# Fitting a two-helix minibinder to an SCP2 domain

An isoleucine projecting from a short helix marks one binding site on the SCP2 domain-containing protein of a Saprospirales bacterium. Phenylalanines, leucines and a proline extend this hydrophobic surface, with lysines and an arginine alongside. The starting design was a 64-residue minibinder built from two helices. All structures and effects on binding described here were computed rather than measured.

Target sequence: MLKEKLKKYASRLSGNISNDLEFNANFEIQNGQGKDYFHLKSLNGEMLLQDGISDHPSLIFSSRERTVMELLQLGDDLLDVLLAKPFYIRLDQIDLPEMDHSFFLSSETPTGWPVAYKLKVKDSVLHIWEGEEGKEDISIHIKPSILRDLIRGEVNIPFALIRGQIKVRNKKELFNFLKSFGLNLT

Starting binder sequence: MSLEEKIEDLEFNRIIKPAIEYQAERLKGRMSPEERREYREVYRELMRQMRTLRREIREELRRR

This is the structural model for those sequences.
């Protein structure tokens, strides 16, 4: 069960994350019994999962439970990997672009389960929801053969792009999006 | 693939090139033989892709 798994992660992260980390994510998870709404937030080095939605999320995520569970399984001991590396995540330190951009991300798990997510940044909030490809500005396809490695942070992105393991539709718009983060490409 | 798409692909590969060169520079002197081979192969493939795109762009411009 995703909710119980995330409660365990939150408990293990508490006291092991920066006191300055301010993170708040709303979840809408579809399972066999309907939709379950909960949120995950950090405050003063504590990570907590609570029922219902919060007022000021930095992330809004909507998905079928199976899709998330299959992705998390590909990152076996993902929490152990994260805790073994010193890092601090502050979402308020990431300059999200003012312009709305939409992305479609696609792949497939080793069991053949489709992975299809739409992403949009609007008003400094990252929206991610599961759905079929529409008219998104940018489409990114990840070959199933590298999905596990990508989730585990073991993929050299430039290499994957050159090898065709990651394919991008509308590279011009991706470049414009990356420029909105203030990247200097001289 | 359209002419415009080929031009966009070439420009995107021009962005990837310095990223690979940066990675290789950070590893200078510490690459295993396998890593060195992998960087050479990927760099060669990148250059091949760029040459192909340049050729195809020139040919399409001549036809127009």
């Amino acid at each position: 069960m995703l909710k119980e798994k995330l409660k365990k992660y939150a408990s293990r992260l508490s006291g092991n994350i920066s006191n300055d980390l301010e993170f708040n994510a709303n979840f809408e998870i579809q399972n066999g019994q309907g939709k379950d709404y909960f949120h995950l937030k950090s405050l003063n080095g504590e990570m907590l999962l609570q029922d219902g939605i919060s007022d000021h999320p930095s992330l809004i995520f909507s998905s079928r439970e199976r899709t998330v569970m299959e992705l998390l399984q590909l990152g076996d001991d993902l929490l152990d990997v994260l805790l073994a590396k010193p890092f601090y995540i502050r979402l308020d330190q990431i300059d999200l672009p003012e312009m709305d951009h939409s992305f479609f991300l696609s792949s497939e798990t080793p069991t053949g389960w489709p992975v299809a997510y739409k992403l949009k940044v609007k008003d400094s909030v990252l929206h991610i929801w599961e759905g079929e490809e529409g008219k998104e500005d940018i489409s990114i396809h990840i070959k199933p053969s590298i999905l596990r490695d990508l989730i585990r942070g073991e993929v050299n992105i430039p290499f994957a792009l050159i090898r065709g393991q990651i394919k991008v539709r509308n590279k011009k718009e991706l470049f414009n999006f990356l420029k909105s983060f203030g990247l200097n490409l001289t | 693939m359209s002419l415009e798409e080929k031009i966009e692909d070439l420009e995107f590969n021009r962005i990837i090139k310095p990223a690979i060169e940066y990675q290789a520079e950070r590893l200078k002197g510490r690459m295993s033989p396998e890593e060195r081979r992998e960087y050479r192969e990927v760099y060669r493939e990148l250059m091949r892709q760029m040459r192909t795109l340049r050729r195809e762009i020139r040919e399409e411009l001549r036809r127009r």

The central isoleucine was the target's Ile162. From the binder's first helix, Ile16 and Ile20 rested against it, while Phe12 lay against the target's Leu161 and Lys171. From the second helix, Val42, Glu45 and Leu46 also met Ile162, and Tyr39 met the target's Phe159. The binder's Gln23 hydrogen-bonded to Asn156, and its Gln49 to the backbone of Ile162.

Each candidate was made from the current lead, the best design up to that point, and compared with it. Below, residues numbered above 150 belong to the target and the rest to the binder.

## Candidate 1: E8G/I15L

Seemingly, the E8G/I15L variant's predicted affinity was higher than that of the starting design. Both changes lay in the first helix. Glu8 had made no stable contact, and glycine there only grazed the target's Lys171 and Lys172. Leu15 rested against Phe175 as Ile15 had, while the binder's Asp9 lost its salt bridge to Lys171.

Leucine suits a helix better than isoleucine does and may have fitted the aromatic ring more comfortably, but neither change was tested alone. Both were carried forward in the current lead.

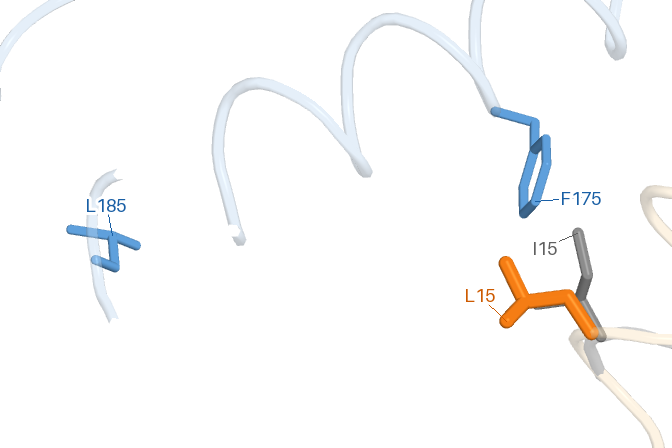
The I15L change beside Phe175 and Leu185, with the old side chain in gray, the new one in orange and target residues in blue. Each close-up shows one of several predicted models, with close polar atoms joined by dashes; some don't hold up in repeat predictions, and the text doesn't count them.

## Candidate 2: D9A/P18G/E38D

For the D9A/P18G/E38D variant, the modelled affinity improved. Ala9 kept Asp9's contact with Lys171, and position 18 had no lasting target contact before or after. In the second helix, Glu38 had lain against Phe159 and formed a salt bridge with Arg163, whereas the shorter Asp38 scarcely reached either.

These contacts did not explain the gain. The first helix may have benefited, since alanine favors helices and proline interrupts their backbone hydrogen bonds. All three changes entered the current lead.

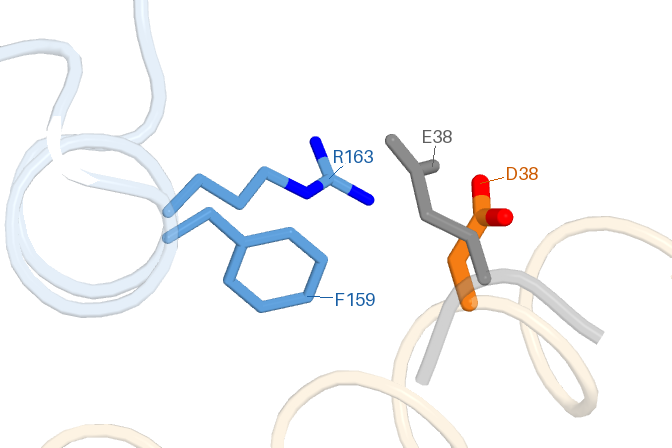
The E38D change near the target's Phe159 and Arg163.

## Candidate 3: E11N/R36E/L46A

The bottom line on E11N/R36E/L46A was much poorer predicted binding. In the current lead, Glu11 lay against Phe175, Leu46 met Ile162, and Arg36 had no stable contact. The variant could not be placed reliably on the target, so its new contacts were unknown.

Shortening side chains at two separate parts of the site may have removed too much support, although the charge reversal at position 36 could also have contributed. The changes were discarded.

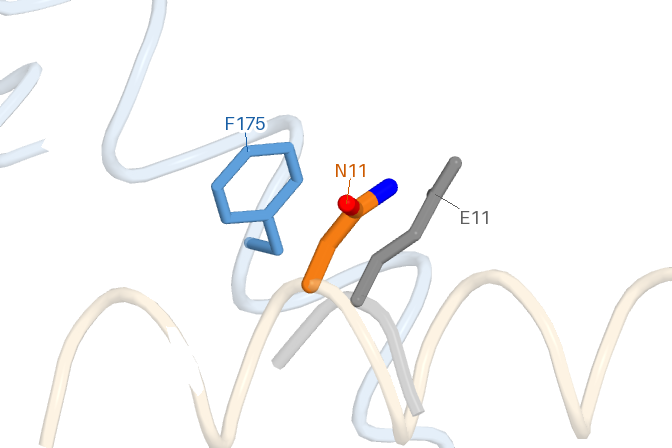
The E11N change beside the target's Phe175.

## Candidate 4: E11N/E60D

The binder with E11N/E60D was predicted to roughly match the current lead. Asn11 maintained the contact with Phe175, suggesting that a shorter, neutral side chain could serve there. Position 60, late in the second helix, did not engage the target as either acid. E11N alone was therefore unlikely to explain the preceding decline. Neither change was kept.

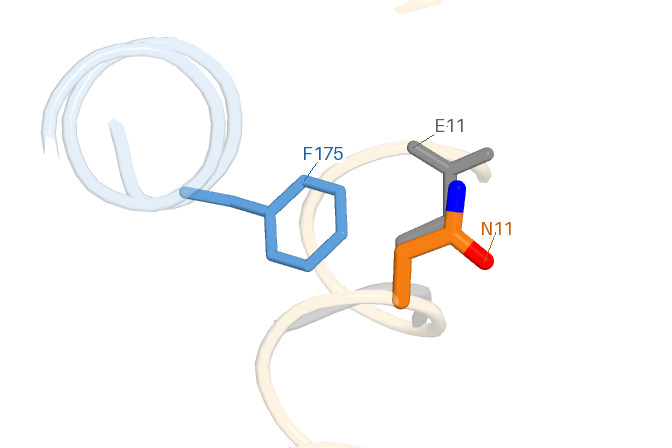
Position 11 as glutamate and asparagine (E11N), with the target's Phe175.

## Candidate 5: A9V/F12W

The A9V/F12W variant's computed affinity appeared lower than the current lead's. Val9 touched Lys171 as alanine had. Phe12 had nestled among Leu161, Lys171, Leu174 and Phe175, and tryptophan retained these partners while reaching Leu178 too. Elsewhere, Asp38 formed a salt bridge with Arg163 and Val42 touched that arginine, but Ile16 lost contact with Leu161.

The larger ring may have shifted the binder, or the branched valine may have suited the helix poorly. The added contacts brought no net benefit, and the current lead stood.

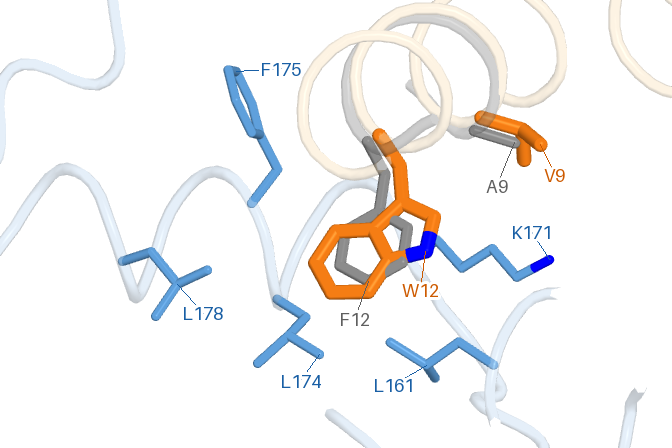
The F12W and A9V changes among the target's Leu161, Lys171, Leu174, Phe175 and Leu178.

## Candidate 6: E4D/E11N/L46A

For the E4D/E11N/L46A variant, the predicted affinity declined sharply. Glu4, near the start of the first helix, had formed a salt bridge with Lys172, which aspartate hardly reached. Asn11 still met Phe175, but Ala46 only brushed Ile162. Ala9 also lost contact with Lys171, and Ile20 with Ile162.

The interface thus thinned along both helices. As in candidate 3, a large decline accompanied the pairing of E11N with L46A. The changes were dropped.

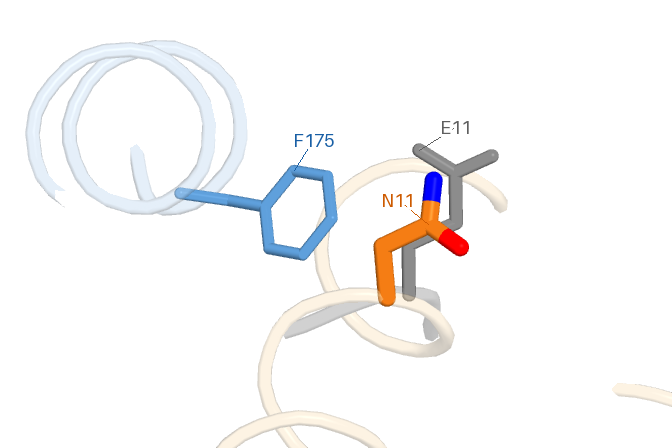
The E11N change next to the target's Phe175.

## Candidate 7: E11N/R26Q

In the end, E11N/R26Q left modelled binding essentially unaffected. Asn11 again took over the contact with Phe175. Neither arginine nor glutamine at position 26, late in the first helix, engaged the target steadily, so removing that charge presumably cost little. The current lead was retained.

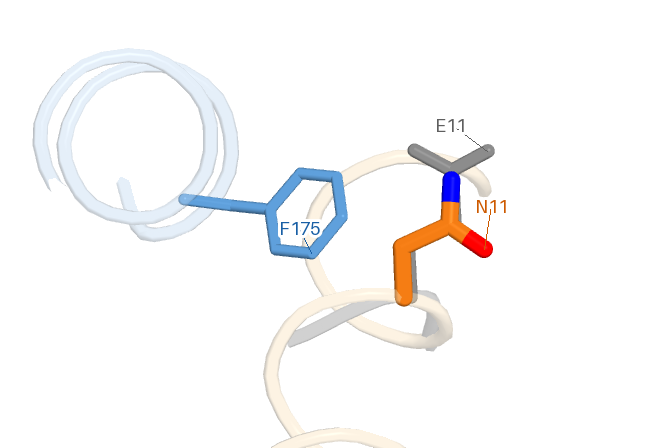
The target's Phe175 and the binder's E11N change.

## Candidate 8: R36E/L46A/T52D

The binder with R36E/L46A/T52D was expected to bind about as well as the current lead. Positions 36 and 52 remained without stable contacts, and this time Ala46 stayed against Ile162. Ile20 lost its contact with Ile162, while Asn13 gained a hydrogen bond to Lys171 and Asp38 a salt bridge to Arg163.

Alanine at position 46 was therefore tolerable in some settings. The earlier declines may have required the simultaneous change at position 11, or the new polar contacts may have compensated here. Nothing was carried forward.

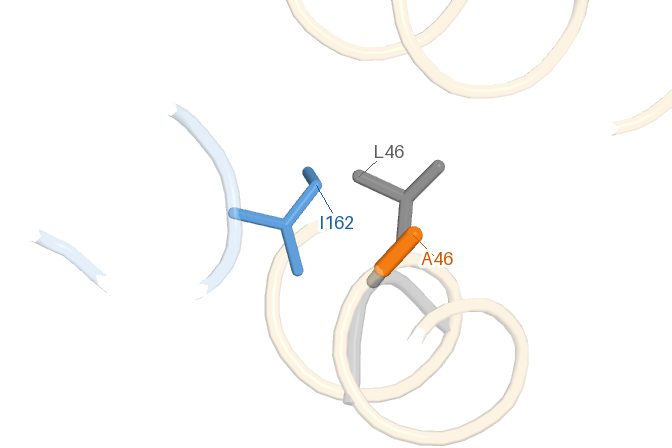
The L46A change beside the target's Ile162.

## Candidate 9: G8K/V42M

Seemingly, the G8K/V42M variant's predicted affinity was far lower than the current lead's. Gly8 had sat at the edge of Lys171 and Lys172, and Val42 against Phe159 and Ile162. No dependable arrangement of the new complex emerged.

Lysine at position 8 could have been repelled by the target's lysines, and the longer methionine could have crowded the space that valine filled. The two effects could not be separated, and both changes were discarded.

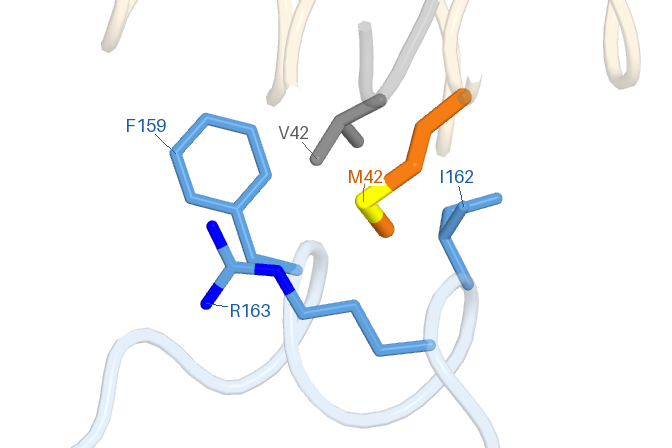
The V42M change near the target's Phe159, Ile162 and Arg163.

## Candidate 10: E4D/E11N/L27K

For the E4D/E11N/L27K variant, the computed affinity held about steady. Asp4 gave up the salt bridge to Lys172, Asn11 stayed against Phe175, and position 27 lacked stable contacts as either leucine or lysine.

The salt bridge thus seemed dispensable. Comparison with candidate 6, which shared E4D/E11N, suggested that Leu46 mattered once these first-helix side chains were shortened. The current lead remained.

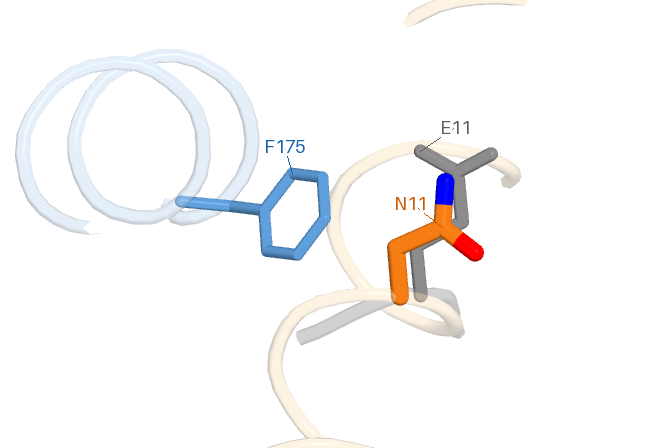
The E11N change alongside the target's Phe175.

## Candidate 11: E45K/L46I

The bottom line on E45K/L46I was little difference in predicted binding. Both second-helix positions continued to touch Ile162. Glutamate and lysine each have a hydrocarbon stem that can lie against such a residue, and isoleucine preserved leucine's hydrophobic bulk.

Phe12 lost contact with Leu161, whereas Asn13 hydrogen-bonded to Lys171 and Asp38 engaged both Phe159 and Arg163. The changes were not adopted.

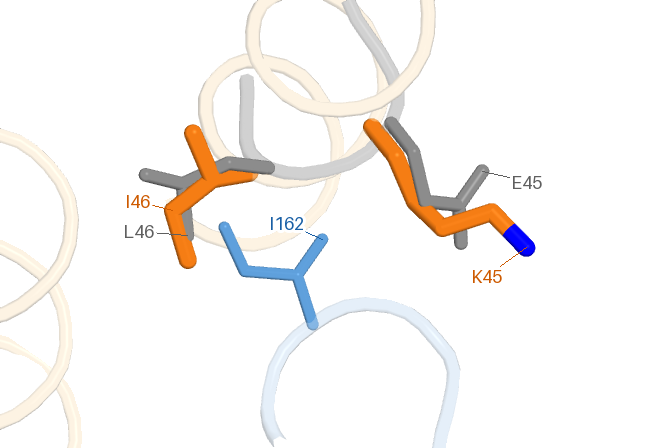
The E45K and L46I changes around the target's Ile162.

## Candidate 12: E4D/E11N/I16T

The binder with E4D/E11N/I16T roughly matched the current lead in modelled affinity. Asp4 again fell short of a salt bridge with Lys172, and Asn11 met Phe175. Ile16 had touched Pro158, Leu161 and Ile162, and the smaller threonine lost only Leu161. Meanwhile, Asn13 hydrogen-bonded to Lys171 and Val42 reached Arg163.

Threonine shares isoleucine's branching near the backbone, which may have preserved enough of the fit. The current lead was unchanged.

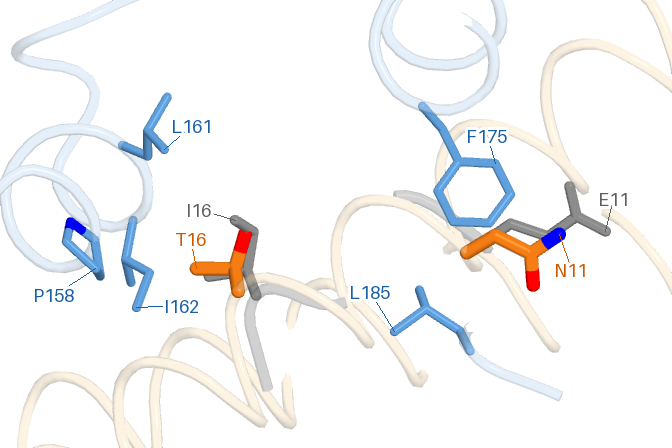
The I16T and E11N changes with the target's Pro158, Leu161, Ile162, Phe175 and Leu185.

## Candidate 13: E60D/R62A

The E60D/R62A variant's expected affinity seemed about the same as the current lead's. Both positions lay near the binder's C-terminus and made no sustained target contact before or after, which probably explained the indifference. Neither change was retained.

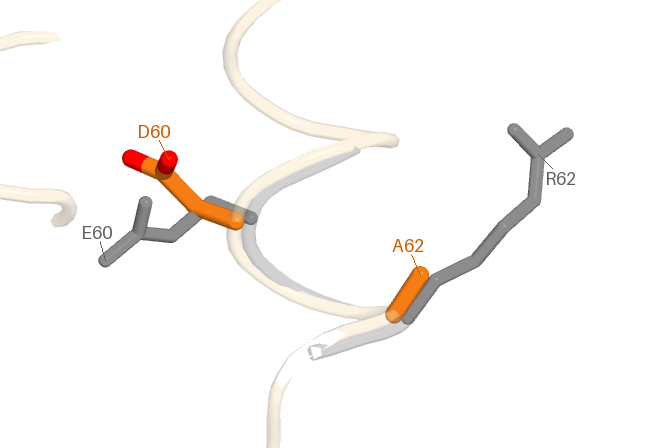
The E60D and R62A changes, with no target residue near enough to be drawn.

## Candidate 14: E11Y/D38L

For the E11Y/D38L variant, the predicted affinity declined. Tyr11 lay against Phe175 as glutamate had, and Leu38, like aspartate, only skimmed Phe159 and Arg163, so the contacts offered no clear explanation.

Possibly the more hydrophobic side chains gained little burial while removing negative charge near a positively charged site. The current lead was kept.

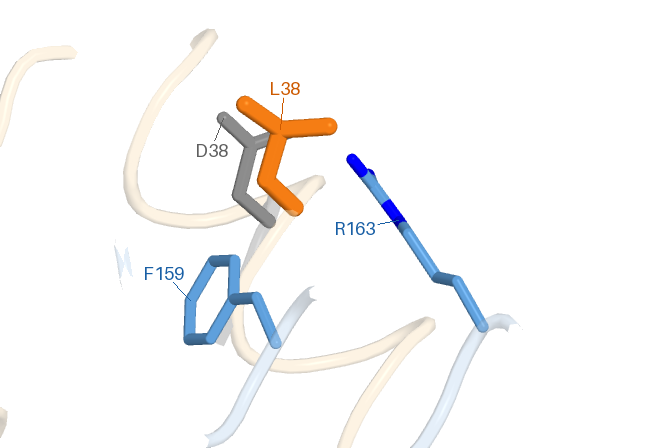
The D38L change near the target's Phe159 and Arg163.

## Candidate 15: I16M/I20V/Q49F

All told, I16M/I20V/Q49F gave much poorer computed binding. In the current lead, Ile16 and Ile20 both rested against Pro158 and Ile162, and Gln49 hydrogen-bonded to the Ile162 backbone. The variant's position on the target was too uncertain to assign contacts.

Phenylalanine's side chain could not supply that hydrogen bond, and methionine and valine would have reshaped the adjoining hydrophobic surface. Any of these could have contributed, and all were discarded.

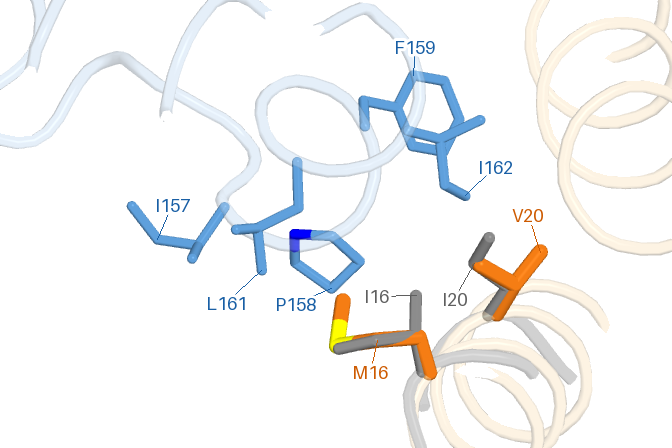
The I16M and I20V changes, with the variant laid onto the earlier design's pose, beside the target's Ile157, Pro158, Phe159, Leu161 and Ile162.

## What the target wants from a binder

The best design was candidate 2, carrying E8G/D9A/I15L/P18G/E38D. Its predicted binding was far better than that of the starting design, and its interface was modelled with confidence.

Final binder sequence: MSLEEKIGALEFNRLIKGAIEYQAERLKGRMSPEERRDYREVYRELMRQMRTLRREIREELRRR

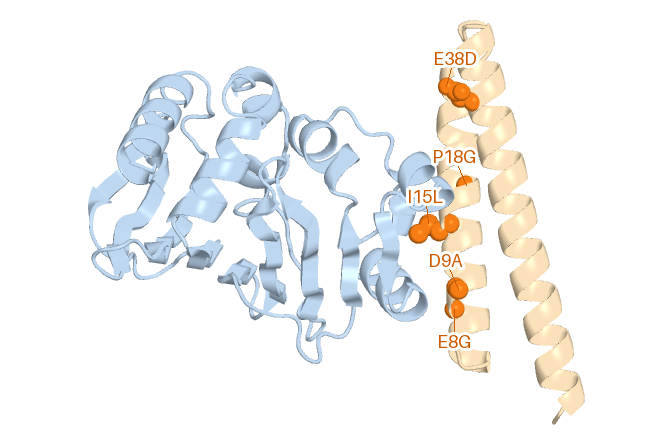
The final complex, with the target in pale blue, the binder in pale orange and side chains that differ from the start as orange spheres.

The predictions favored a closely fitted hydrophobic face. On the first helix, this meant phenylalanine at position 12 among Leu161, Leu174 and Phe175, leucine at 15 against Phe175, and Ile16, Ala19 and Ile20 over Pro158. On the second, it meant compact Val42 between Phe159 and Ile162, with leucine or isoleucine at 46. Gln49 supplied a backbone hydrogen bond, while Gln23 at Asn156 and Tyr39 at Phe159 were never varied.

Small residues at positions 8 and 9 and removal of the proline at 18 accompanied the predicted gains. Salt bridges seemed optional, position 45 accepted either charge, and threonine was tolerated at 16.

The predictions argued against shortening positions 11 and 46 together. They also disfavored combinations that placed lysine at 8, bulkier residues at 9, 11, 12 or 42, leucine at 38, or phenylalanine at 49, although none of these changes was tested alone.